# Designing a minibinder against a DUF4279 domain-containing protein

The target is a DUF4279 domain-containing protein from Myxococcaceae.

Target sequence: MIVGVLRVSSPAFDVKAFLTRFPGLEPETVWRRGEPRQPRGEHADSGFHRTIVEAETGGEAVAEASRALTAMGPALEELRRLAVPCVVDFGMFIGGARRFTGSLALSPGDLRWFAEQGVGVTVSAYPASDEEDAEPASH

Starting binder: MKILEKLRVRVTSKRFMEIEAKKNDDGKFTFSYKIYDKSNPDKPIGSYSATMSVDEDEFLDMIYDMLENHFPGKYKRL

The two are predicted to dock like this:
Amino acid sequence: MIVGVLRVSSPAFDVKAFLTRFPGLEPETVWRRGEPRQPRGEHADSGFHRTIVEAETGGEAVAEASRALTAMGPALEELRRLAVPCVVDFGMFIGGARRFTGSLALSPGDLRWFAEQGVGVTVSAYPASDEEDAEPASH
Amino acid sequence: MKILEKLRVRVTSKRFMEIEAKKNDDGKFTFSYKIYDKSNPDKPIGSYSATMSVDEDEFLDMIYDMLENHFPGKYKRL
Repeated sequence: MIVGVLRVSSPAFDVKAFLTRFPGLEPETVWRRGEPRQPRGEHADSGFHRTIVEAETGGEAVAEASRALTAMGPALEELRRLAVPCVVDFGMFIGGARRFTGSLALSPGDLRWFAEQGVGVTVSAYPASDEEDAEPASH
Repeated sequence: MKILEKLRVRVTSKRFMEIEAKKNDDGKFTFSYKIYDKSNPDKPIGSYSATMSVDEDEFLDMIYDMLENHFPGKYKRL
């Protein structure tokens, strides 16, 4: 399974003013520089997160990200004008009998399109072994 | 042994994860999670566990960085 999160942040980003201009974005988390963060300390920047992908395959994940970012076109154009970094982080759970490998395929056209949107791509892999073997050191 | 965090995470509309972070008796830290299908919540479909020698603040920072990167607003303490 793959979970893709759009991350938008910078130290100088006026996130509150931005979200007021684009109320349809519906971010899941919003923070401002100097606010408390978990587990401790303060945020060094201001930004927001939004989950835009919940998919089973890499192809589905790229398609879902593309649709979500297309729907955000005016907001992304403004973020480019403001020079605020935007990244989609694809979190992939890999391992066990069903997901021995995982792939996220980006064609040359896909790479150009993400670049034109001003959106970077990160892939983060997470291990997940089959639970039936709860004692991994034994075998 | 001391449990530092126990968290429930919504992974997808169909799946959730339970995370446990603990300090072992030897002073090392164990991070683990079990992944469940909501349709069969009594049987995990995947898991991970790692034991590491780090300081407690670094250990918790790593866990919350992961949560904020992929599960923003989708987790709660148990």

All structures and binding effects described here come from computation, not from measurement.

## V11->E

The first design makes the substitution V11->E in the binder's first strand, where valine rests against the target's M1. It is predicted to bind more weakly, so the starting sequence remains the incumbent, the best design so far. Glutamate finds no stable partner, and a charge is probably a poor match for the greasy methionine side chain.

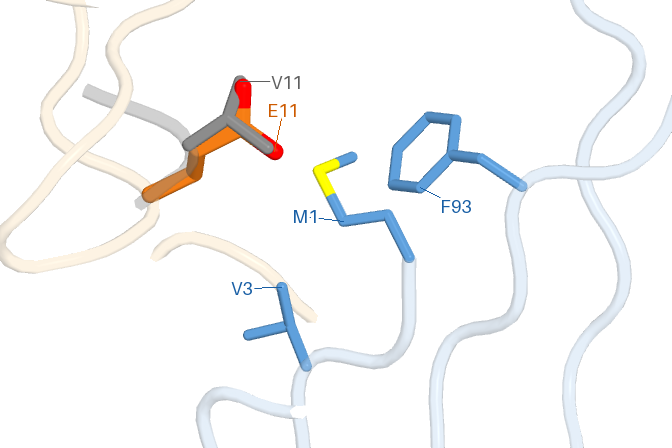
V11->E near the target's M1, V3 and F93, with the old side chain in gray, the new one in orange and target residues in blue. Each close-up shows one of several predicted models, with close polar atoms joined by dashes; the discussion ignores those that don't recur across predictions.

## E68->Q

E68, on the binder's helix, has a backbone hydrogen bond to the target's H49. With E68->Q, the design is predicted to bind more tightly and becomes the incumbent. Glutamine keeps that bond and also leans on H49, while the binder's K74 picks up a hydrogen bond to the target's T51. A neutral amide may be easier to tuck against the target than a carboxylate, which is costly to pull out of water.

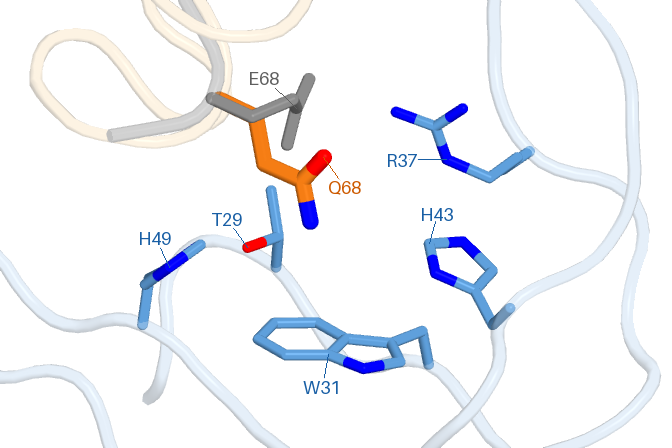
E68->Q with the target's T29, W31, R37, H43 and H49.

## T12->R

T12->R replaces a first-strand threonine that lies against the target's E54. Predicted binding is much weaker, and the threonine stays. Arginine forms a salt bridge with the target's E56, but the binder's R10 and S13 both lose their hold on E54. The long side chain seems to gain its ion pair at the expense of the surrounding fit.

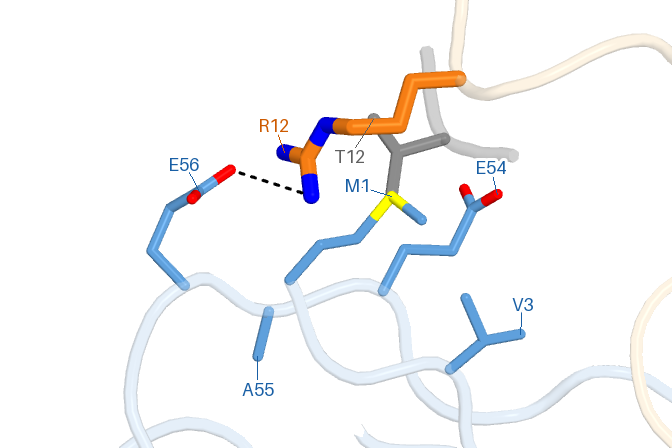
T12->R with the target's M1, V3, E54, A55 and E56.

## Y33->L

In the binder's third strand, Y33 presses on the target's F93 and hydrogen-bonds to the backbone of P127. The Y33->L design is predicted to bind far more weakly and is dropped. No reliable bound arrangement emerges, so there are no new contacts to inspect. Leucine lacks both the aromatic ring and the hydroxyl, and either loss could be responsible.

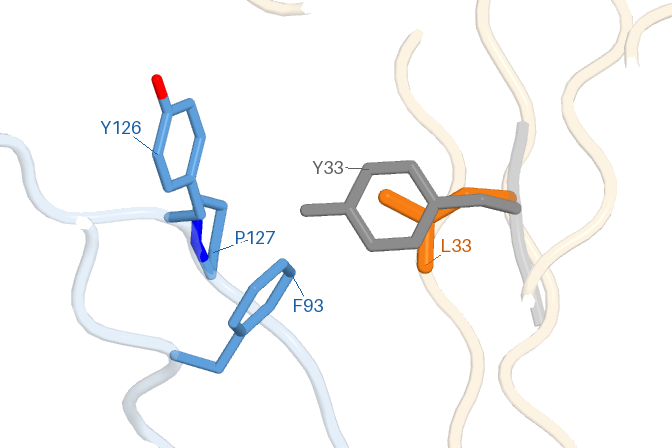
Y33->L with the target's F93, Y126 and P127.

## G46->A

G46->A adds a methyl group in the binder's fourth strand, where glycine only grazes the target's R99, S129 and E131. This design is predicted to bind more tightly, and it takes over as the incumbent, with Q68 retained.

Alanine itself makes little contact, but its neighbor I45 gains a backbone-to-backbone hydrogen bond with the target's E131. Being less flexible than glycine, alanine may steady the strand for pairing with that target loop.

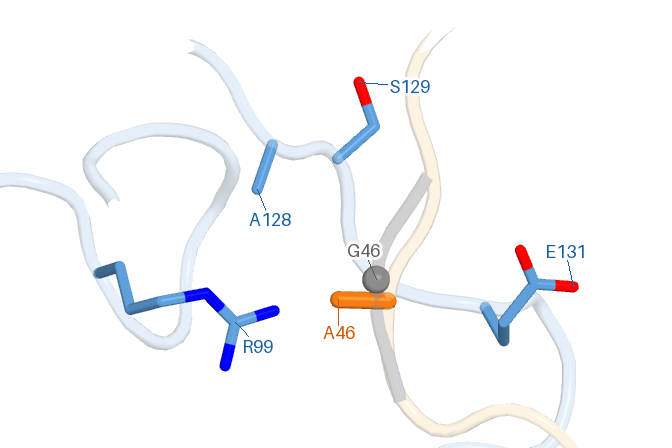
G46->A with the target's R99, A128, S129 and E131.

## M66->F

The binder's helix places M66 against the target's Y126. After M66->F, predicted binding is about the same, and the incumbent stands. Phenylalanine also sits on Y126, although the binder's H70 loses touch with the target's D89. A plain aromatic ring appears to be an adequate substitute for methionine, with no net advantage.

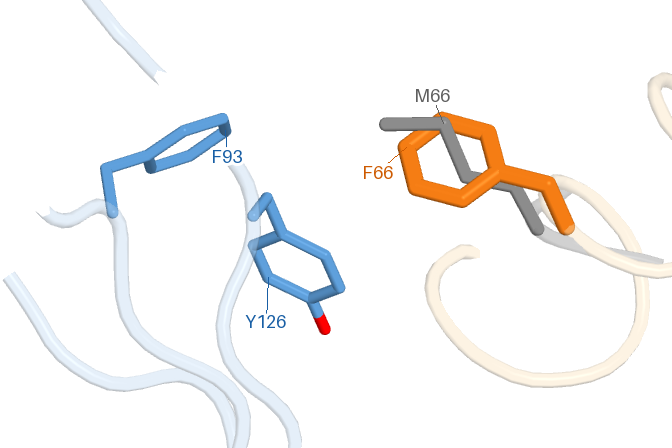
M66->F with the target's F93 and Y126.

## R15->H

R15, in the binder's second strand, lies along the target's M1 and forms a salt bridge with E56. R15->H leaves predicted binding essentially unchanged and is not carried forward. Histidine keeps the M1 contact but gives up the salt bridge, which suggests that this ion pair contributes little.

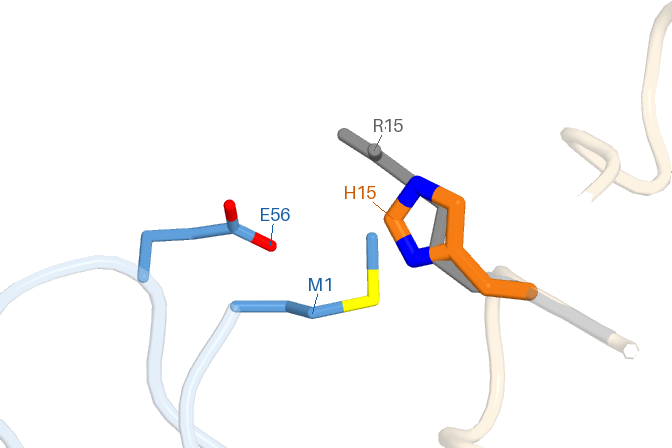
R15->H with the target's M1 and E56.

## D61->N

D61->N removes the charge from a helix residue of the binder that pairs with the target's R40. The design is predicted to bind about as well as the incumbent, which stays in place. Asparagine hydrogen-bonds to the target's R37 and touches P39, and these contacts may make up for the lost salt bridge.

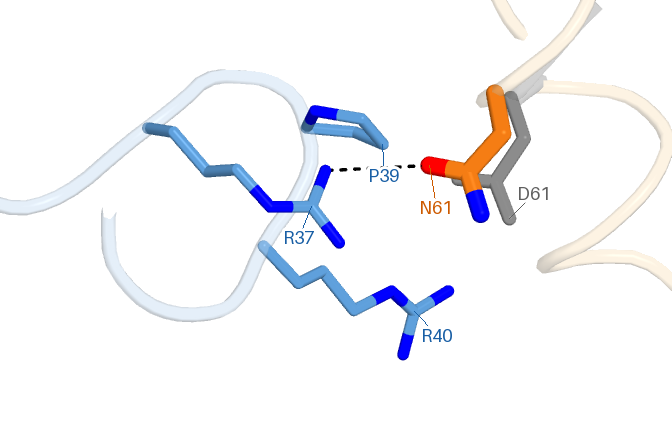
D61->N with the target's R37, P39 and R40.

## I35->Y

I35, in the binder's third strand, nestles against both M1 and F93 of the target. With I35->Y, the design is predicted to bind much more weakly, so isoleucine is kept. Tyrosine reaches M1 but not F93, and the binder's R15 comes away from the target. The large, flat ring probably cannot fit the space that isoleucine fills.

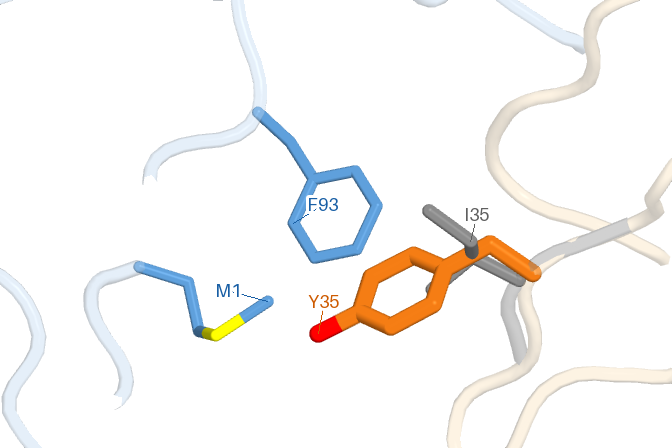
I35->Y with the target's M1 and F93.

## N69->W

N69->W puts tryptophan on the binder's helix, where asparagine hydrogen-bonds to the target's R7. The result is far weaker predicted binding, and the substitution is discarded. Tryptophan lies against R7 and has a backbone hydrogen bond to it, but farther along the helix, the binder's L60 parts from the target's P39. The bulk may shift the helix, though the contacts do not fully explain so large a drop.

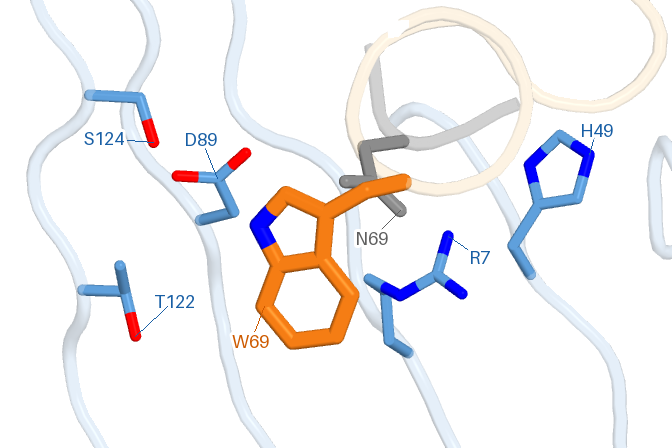
N69->W with the target's R7, H49, D89, T122 and S124.

## M66->Y

M66->Y returns to the binder methionine that sits on the target's Y126. This design is predicted to bind more weakly and does not replace the incumbent. Tyrosine still meets Y126, but the binder's H70 no longer rests on the target's D89 and G91, and P72 leaves the target's E28. Since phenylalanine is tolerated, the hydroxyl is the likely problem, through its extra length or its polarity.

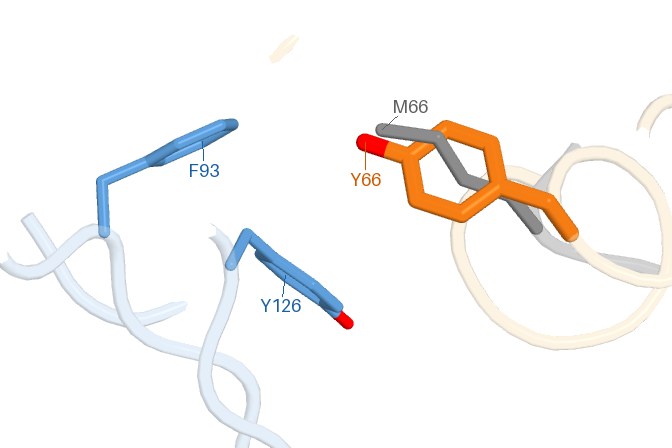
M66->Y with the target's F93 and Y126.

## H70->Y

At the end of the binder's helix, H70 fits against the target's D89, G91 and Y126, hydrogen-bonding to D89 and Y126. The H70->Y design is predicted to bind much more weakly and is set aside. Tyrosine touches the target's D89, S124 and Y126 but makes no hydrogen bonds to them. It is probably too long to place its polar group where this site can use it.

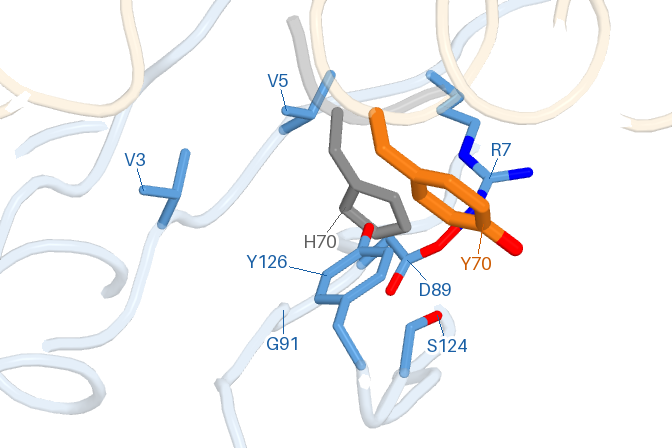
H70->Y with the target's V3, V5, R7, D89, G91, S124 and Y126.

## I35->T

I35->T puts a smaller, polar residue in place of the binder isoleucine that spans the target's M1 and F93. Predicted binding falls sharply, and the incumbent is unchanged. Threonine makes no lasting contact, and the binder's M17 also slips off F93. Both tyrosine and threonine lose F93, suggesting that this position needs a nonpolar side chain of about isoleucine's size.

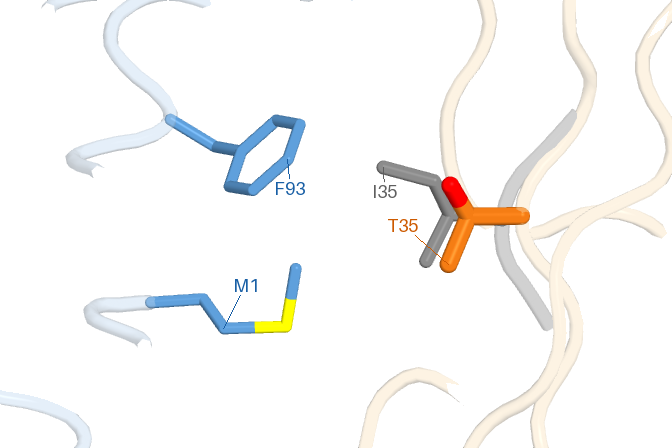
I35->T with the target's M1 and F93.

## K43->T

K43, in a binder loop, touches D133 near the target's C-terminus. K43->T makes no appreciable difference to predicted binding, so lysine stays. Threonine contacts the target's A134 instead. This peripheral spot seems to depend little on charge or side-chain length.

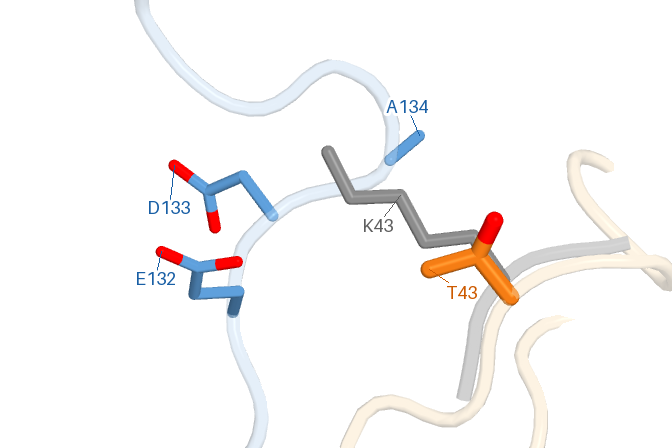
K43->T with the target's E132, D133 and A134.

## D61->Q

D61->Q swaps the binder aspartate that forms a salt bridge with the target's R40 for a longer, neutral residue. The design is predicted to bind on a par with the incumbent and is not adopted. Like asparagine, glutamine hydrogen-bonds to the target's R37 and rests on P39. Apparently a polar side chain is enough here, even without a charge.

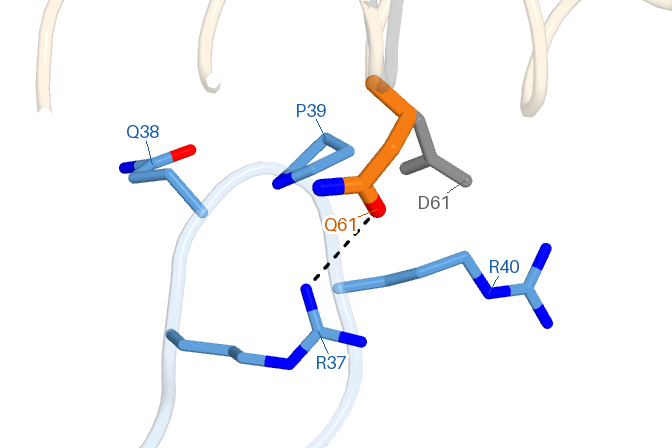
D61->Q with the target's R37, Q38, P39 and R40.

## H70->Q

H70->Q replaces the binder histidine that hydrogen-bonds to the target's D89 and Y126. The design is predicted to bind more tightly and becomes the incumbent, keeping A46 and Q68.

Glutamine preserves the packing and the hydrogen bond with the target's Y126, and it bonds to the backbone of V3 and D89. Its slim, flexible amide can both donate and accept hydrogen bonds, which probably lets it satisfy polar groups that a rigid tyrosine cannot.

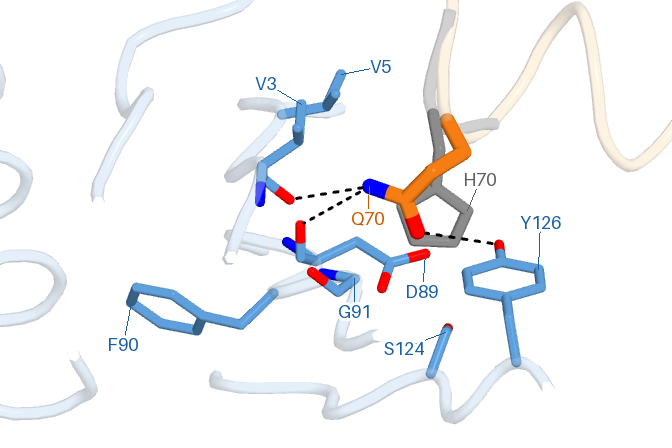
H70->Q with the target's V3, V5, D89, F90, G91, S124 and Y126.

## V11->A

In the incumbent, the binder's V11 only brushes the target's M1, V3, E54 and F93. With V11->A, predicted binding holds level, and valine is retained.

Alanine settles against the target's M1. The salt bridge between the binder's R10 and the target's E54 disappears, as it does with V11->E, so that loss alone is unlikely to explain glutamate's result. The position more plausibly accepts small nonpolar residues and disfavors an acid.

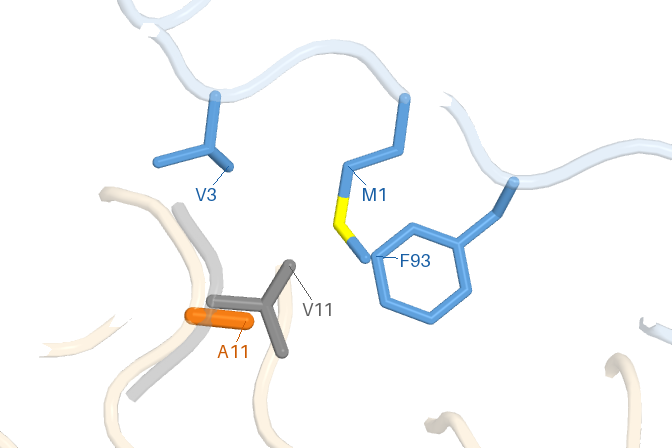
V11->A with the target's M1, V3 and F93.

## The final design

The best design combines G46->A, E68->Q and H70->Q. It is predicted to bind far more tightly than the starting sequence, and its modelled interface is a confident one.

Final binder: MKILEKLRVRVTSKRFMEIEAKKNDDGKFTFSYKIYDKSNPDKPIASYSATMSVDEDEFLDMIYDMLQNQFPGKYKRL

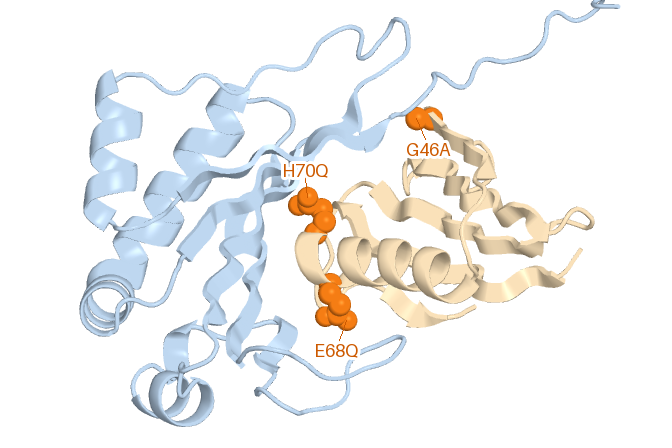
The whole final complex, with the target in pale blue, the binder in pale orange and the side chains that differ from the start as orange spheres.

## What this target wants from a binder

The predictions favor a well-fitted hydrophobic cluster over the target's M1 and F93, built from the binder's M17, Y33, I35 and F71. Tyrosine at 33 and isoleucine at 35 look especially important. Next to the target's Y126, binder position 66 takes methionine or phenylalanine, while position 11, near the target's M1, takes valine or alanine.

On the helix, the predictions favor neutral amides: glutamine at 68 beside the target's H49, asparagine at 69 beside R7, and glutamine at 70, reaching Y126 and the backbone of V3 and D89. Alanine is preferred to glycine at 46, in the binder strand that pairs with the target's S129 and E131. Threonine suits position 12, where it and its neighbors engage the target's E54.

Charge appears optional at binder positions 15, 43 and 61. The predictions argue against more bulk in the form of arginine at 12, tryptophan at 69 or tyrosine at 35, 66 or 70. They also disfavor an acid at 11 and trimming the hydrophobic cluster to leucine at 33 or threonine at 35.